# Side-chain swaps in a minibinder against Nocardia EspC

The target is EspC from Nocardia, an excreted virulence factor associated with type VII (ESX) secretion. Its site is a long, mostly helical surface, where hydrophobic side chains lie among charged and polar ones.

Target sequence: MVDGAQPAAQLQVNPQALQTFANNLGAEAGLIRGLNIGNGFNPAVSALRGTPFGNSAGRATDLTNQCLQRIADRLEKVAQSTRTAAGAYEVAENDFAARLRTIALELP

The starting minibinder, 86 residues with three helices: MLKEIKKIFKELLELAETNPDIQFAEIIQDGAKTSPDPKVAKKGFSPAFKVLKKIKKKLKKFKKEFEKIEKKMKKKAKKKKKKKKK

Here is the predicted structure of the unmutated complex.
């Protein structure tokens, strides 16, 4: 019986897709964690010196950097959870392949 | 497990889009328009806001990519279920 054959590569190996996605998330978390928006806001703090907004610009800088650290932390949690999921699916996929080999050996 | 990842991703986007700390920085930028030199003040904020905008766009792209992966995995699970029931 002719089945619609798909190459194994076209079945998108979901553990590898999750692994690649997790790697991308971890890399982005590292980039965000290394950011210091304080350098970006410092020219604004200087330009606002002598106005009511000078101290508020400094506070905005600190709060924004804290928010970026929280974003990086949560993105790292997503990356770790995705890595764990990828590992679980890889084990399940390997078990499935082993069952198929057993069935093939039992067929005439 | 994918459900927990989805929840954390939703919280991450909410943090990036509705965070009061980022909103405070935007309010300060708007207030700087009334300063004696609003062009210099605006130029001082611009590089930092460009970085924040890029981060927000990247997070949205990551969420869309995760949703595509989740969809493909649900399709694969349904096919596996149909083979079992045969």
């Amino acid at each position: 019986m002719v089945d619609g054959a798909q190459p194994a590569a076209q079945l998108q190996v979901n553990p590898q897709a999750l692994q690649t996605f997790a790697n991308n998330l971890g890399a982005e978390a590292g980039l965000i964690r290394g950011l210091n928006i304080g350098n970006g806001f410092n020219p604004a703090v200087s330009a606002l010196r002598g106005t009511p907004f000078g101290n508020s610009a400094g506070r905005a800088t600190d709060l924004t950097n804290q928010c970026l650290q929280r974003i990086a932390d949560r993105l790292e949690k997503v990356a770790q959870s995705t890595r764990t999921a990828a590992g679980a699916y890889e084990v399940a996929e390997n078990d499935f392949a082993a069952r198929l080999r057993t069935i093939a050996l039992e067929l005439p | 497990m994918l459900k927990e990842i989805k929840k954390i991703f939703k919280e991450l986007l909410e943090l990036a889009e509705t965070n009061p700390d980022i909103q405070f920085a935007e309010i300060i930028q708007d207030g700087a328009k009334t300063s004696p030199d609003p062009k210099v003040a605006k130029k001082g904020f611009s590089p930092a806001f460009k970085v924040l905008k890029k981060i927000k766009k990247k997070l949205k792209k990551f969420k869309k990519e995760f949703e595509k992966i989740e969809k493909k995995m649900k399709k694969k699970a349904k096919k596996k279920k149909k083979k079992k029931k045969k």

All structures and outcomes described here are computed predictions, and none comes from an experiment. Each variant is made from the best design so far, the incumbent, and compared with it. Swaps are always in the binder.

## 1. What does F24->E + A25->W + F66->I do?

This combination is predicted to weaken binding. In the incumbent, F24 rests on target A60, A25 grazes target A60 and T64, and F66 lies against target F21. The variant cannot be placed reliably. Lost aromatic packing or crowding by tryptophan could be responsible, but no swap is isolated.

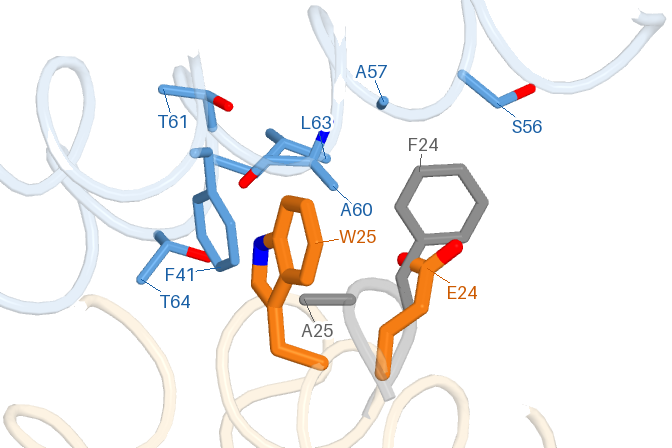
F24->E + A25->W laid onto the earlier pose near target A60 and T64, with old side chains gray, new ones orange and target residues blue. Each close-up shows one of several predicted models, with close polar atoms joined by dashes; the description keeps to bonds found in a majority of the models.

## 2. How does G44->K fare?

Predicted binding weakens. Binder G44 lightly brushes target G40, F41 and A44, and with lysine there is no trustworthy pose. A long, charged side chain may be a poor match for this nonpolar patch.

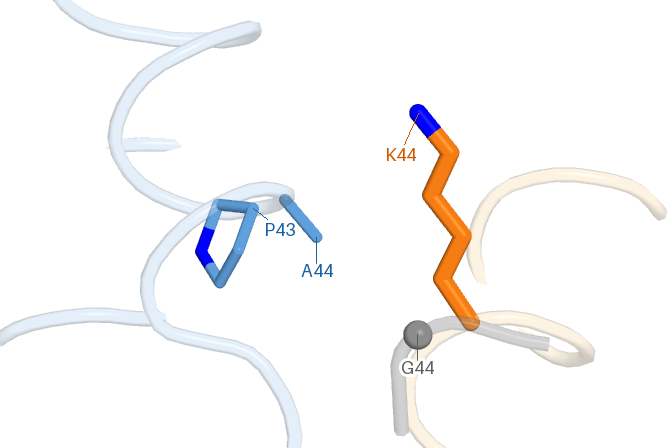
G44->K beside target P43 and A44.

## 3. What comes of V40->L + M73->F?

Binding is predicted to stay about the same, so neither swap is kept. L40 reaches target A47, where valine has no steady partner. F73 retains methionine's contacts with target N14, L18 and Y89 and adds V13. The extra contact brings no evident benefit.

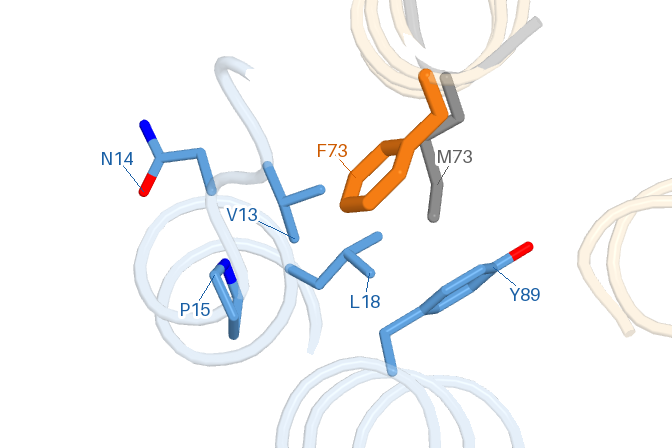
M73->F among target V13, N14, L18 and Y89.

## 4. Does E65->D matter?

It leaves predicted binding essentially unchanged, and the incumbent stays. Both acidic side chains lean on target F21, which suggests that this contact tolerates the loss of a methylene group.

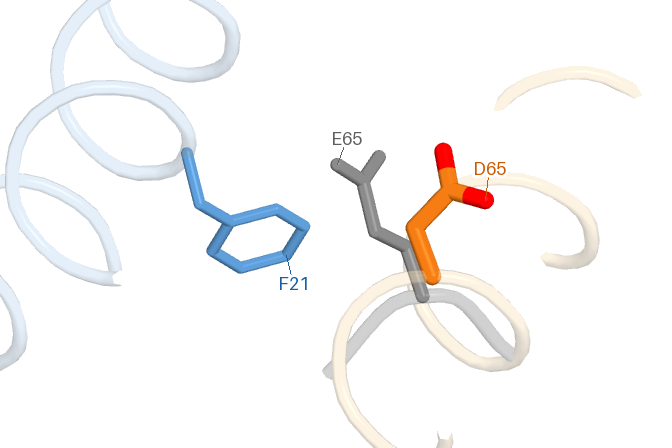
E65->D next to target F21.

## 5. What follows from L2->A + L15->I + F62->M?

Weaker binding is predicted. Beforehand, L2 skims target Y89, L15 sits on target R70 and I71, and F62 covers target F21, L25 and E28. The swaps shrink or reshape these hydrophobic side chains, but without a dependable pose the cause remains open.

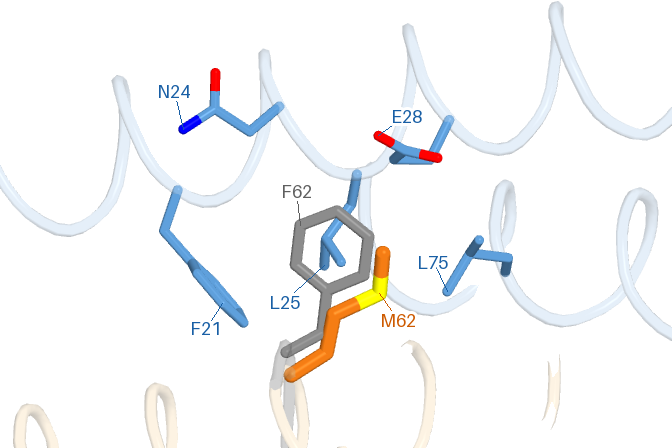
F62->M near target F21, L25 and E28.

## 6. What does F66->V do by itself?

The swap is predicted to weaken binding. Binder F66 packs against target F21, while the valine variant has no convincing placement. Together with the isoleucine in variant 1, this suggests that a smaller, beta-branched side chain cannot stand in for the ring.

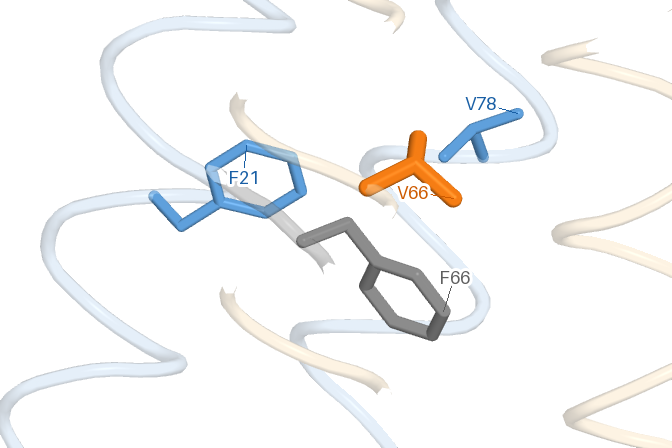
F66->V laid onto the earlier pose, with target F21 and V78.

## 7. How about K58->L?

Modelled binding weakens, so the starting design remains the incumbent. Binder K58 lies along target E28 and forms a salt bridge with it. Leucine cannot pair with that charge, a plausible reason for the result, although the variant's pose is too uncertain to inspect.

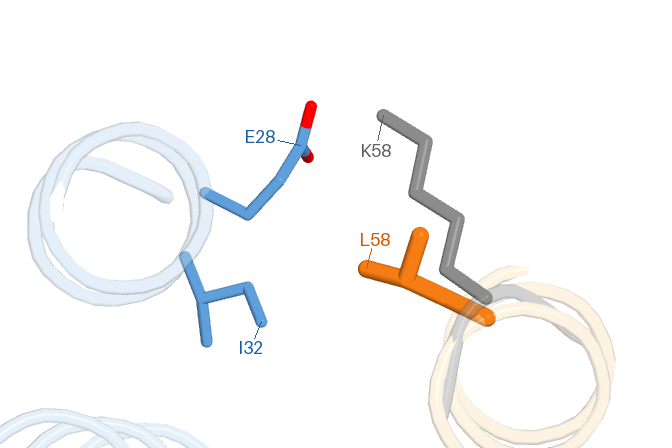
K58->L beside target E28 and I32.

## 8. What is the effect of G44->V + F62->D?

The pair is predicted to strengthen binding, and both swaps are carried forward. V44 packs against target A44 and F53, where glycine offers only glancing contact. D62 keeps target L25, gives up F21 and puts a negative charge near E28, which would normally be unfavorable. Elsewhere, binder I27 gains target L63 and binder A48 gains target T64. The new packing may outweigh a cost at position 62, but neither swap is tested alone.

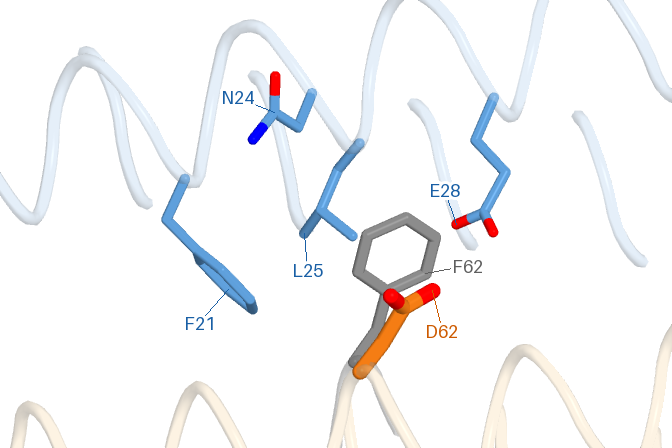
F62->D with target F21, N24, L25 and E28.

## 9. Where does Q23->E + T34->N lead?

Predicted binding holds about level, and the pair is set aside. E23 only grazes target L63, which glutamine packs against, while N34 preserves threonine's contacts with target P52 and F53. Binder V40 gains target F53 and binder K76 loses target V13, so small changes may cancel.

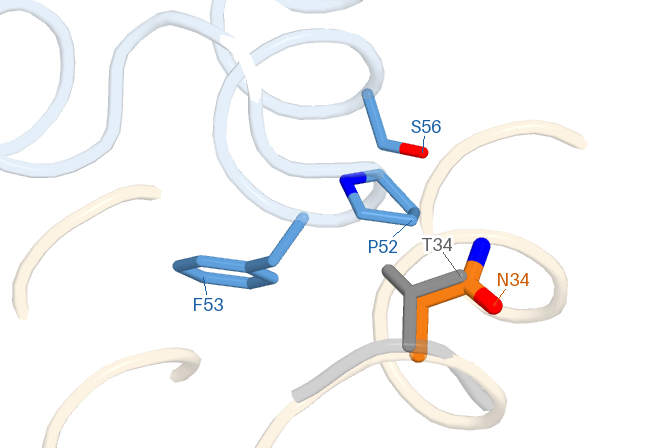
T34->N near target P52, F53 and S56.

## 10. What happens with I8->Q?

Binding is predicted to strengthen, and this variant becomes the incumbent. Isoleucine's packing against target V78 gives way to a hydrogen bond from Q8 to target S81. A polar partner seems to suit this spot, even though binder E11 loses its salt bridge to target R74 and binder K76 loses its packing against target V13.

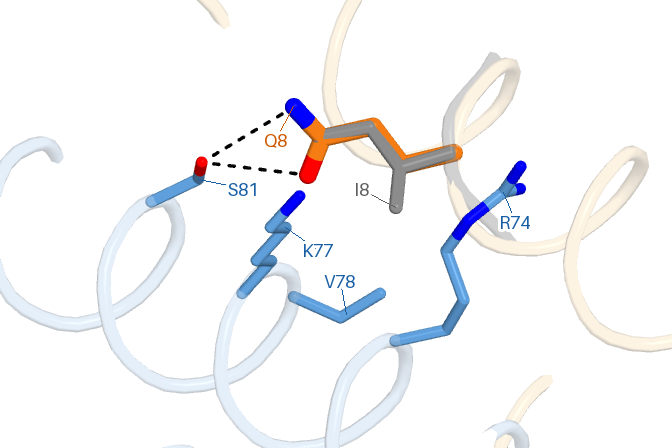
I8->Q alongside target R74, K77, V78 and S81.

## 11. How does M73->F behave alone?

No appreciable change in binding is predicted, so methionine stays. The ring keeps target L18 and Y89 and extends to V13, N14 and P15. Binder K72 also meets target V13, and binder K76 hydrogen-bonds to that residue's backbone. The contacts do not explain why so much added touching gains nothing.

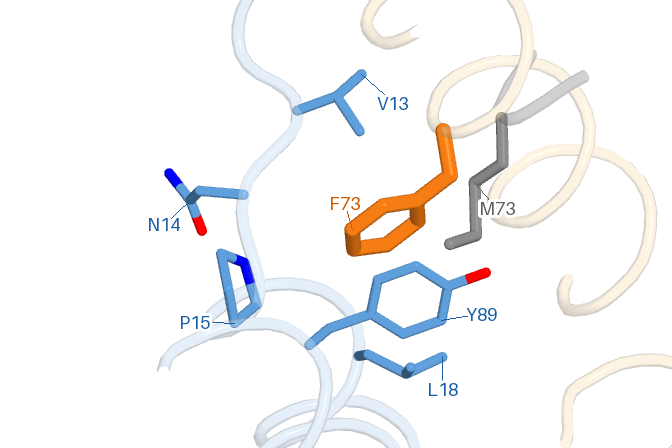
M73->F with target V13, N14, P15, L18 and Y89.

## 12. What results from I5->F + L12->I + K84->S?

These swaps are predicted to weaken binding greatly. F5 adds target A85 to S81 and T82, I12 trades target I71 for V78, and position 84 has no steady partner either way. Binder K58 loses its salt bridge to target E28 and binder M1 leaves target A88, while binder E11 regains target R74 and binder Q8 meets target V78. Altered packing along binder helix 1 may unsettle the interface, but no single swap can be blamed.

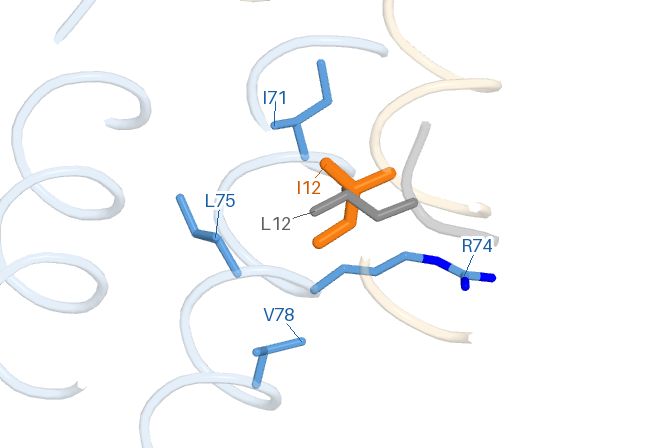
L12->I among target I71, R74, L75 and V78.

## 13. Does M73->E make a difference?

Computed binding is much the same, and the incumbent stands. E73 contacts target Q12 and V13 in place of L18 and Y89. With methionine, phenylalanine and glutamate performing alike, the position appears permissive.

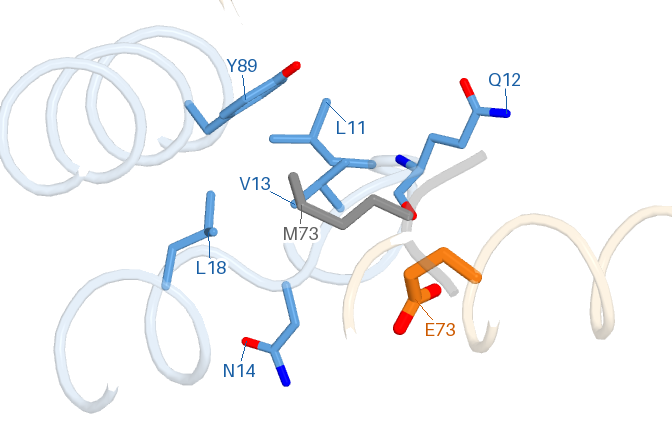
M73->E near target Q12, V13, L18 and Y89.

## 14. What does G31->L + A48->I + K76->A bring?

Stronger binding is predicted, and all three swaps are kept. L31 settles against target F53, S56 and A57, where glycine only brushes the surface. I48 keeps target T64 and adds A60, while A76 gives up faint contacts with target V13 and N14. Nearby packing rearranges, with binder F24 gaining target T64 and binder F45 losing target F53 and A60. Filling space with larger hydrophobic side chains is a likely explanation, though the credit belongs to the set.

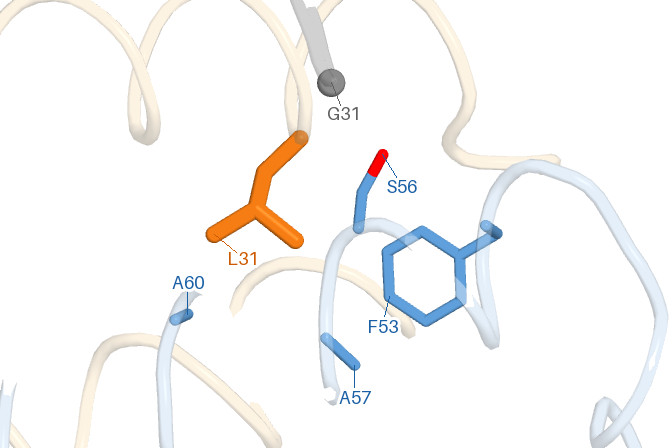
G31->L beside target F53, S56, A57 and A60.

## 15. How does D30->N + V51->A + I55->L compare?

It is predicted to weaken binding and is dropped. N30 lacks aspartate's salt bridge to target R59, and A51 scarcely reaches target I37, which valine packs against. L55 keeps target I32 and adds I71. That gain may be too little to offset the lost charge pair and packing.

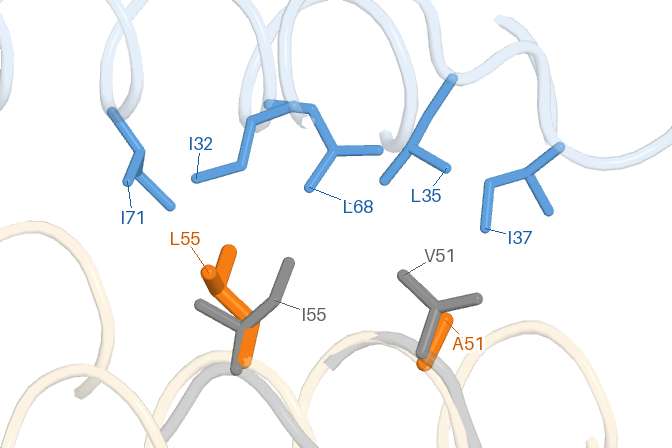
V51->A + I55->L with target I32, I37 and I71.

## 16. What does F9->L change?

The swap is predicted to strengthen binding and joins the incumbent. Binder F9 packs against target F21, L25 and V78, whereas L9 only skims target A60 and T64 in a shifted pose. Binder L12 gains target T64 and C67, and binder L13 also meets C67. Meanwhile, binder M1 leaves target A85 and A88. The benefit probably comes from the new arrangement, since leucine itself touches so little.

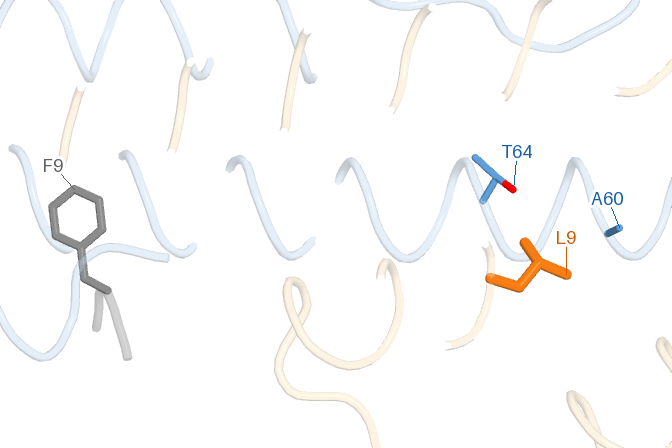
F9->L near target A60 and T64, with the old binder laid onto the new pose.

## 17. What is the outcome of I27->K?

Predicted binding weakens sharply, and the swap is rejected. Binder I27 nestles against target R59, A60 and L63, but K27 finds no steady partner. The pose shifts, and binder L12 and L13 lose target C67 as binder I5 gains target S81 and T82. Lysine plausibly both removes hydrophobic packing and brings a positive charge toward target R59.

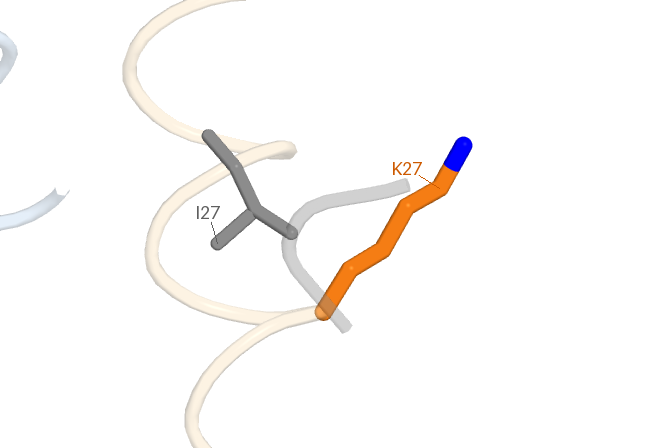
I27->K with the old binder laid onto the new pose, and no target residue close enough to draw.

## Which design comes out ahead?

Variant 16 is the overall best, carrying I8->Q + F9->L + G31->L + G44->V + A48->I + F62->D + K76->A. It is predicted to bind far more strongly than the starting design, and its interface is modelled with confidence.

Its sequence: MLKEIKKQLKELLELAETNPDIQFAEIIQDLAKTSPDPKVAKKVFSPIFKVLKKIKKKLKKDKKEFEKIEKKMKKAAKKKKKKKKK

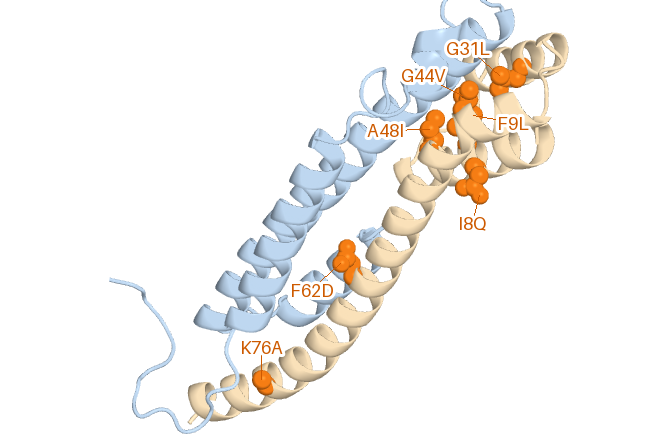
The whole final complex, with the target pale blue, the binder pale orange and side chains that differ from the start as orange spheres.

## What does this target want from a binder?

The predictions favor a hydrophobic center. Binder L31, V44 and F45 gather around target F53, binder I27 covers target A60 and L63, and binder L12 and L13 meet target C67. Binder I48, V51 and I55 continue the nonpolar surface over target I37, F41 and I32. Position 66 seems to need its aromatic ring, which in the final pose touches target F21, L100, I103 and L107.

They also favor keeping complementary charges, notably binder K58 with target E28 and, less certainly, binder D30 with target R59. Glutamine at binder position 8 and leucine at 9 each help as single swaps, the latter apparently by changing the pose. Binder positions 65 and 73 tolerate the alternatives tried, and D62 is carried along without evidence that it helps.

The predictions argue against lysine at binder positions 27 and 44, smaller branched side chains at 66, and leucine in place of the charge at 58. Added contact alone is a poor guide, as phenylalanine at 73 shows.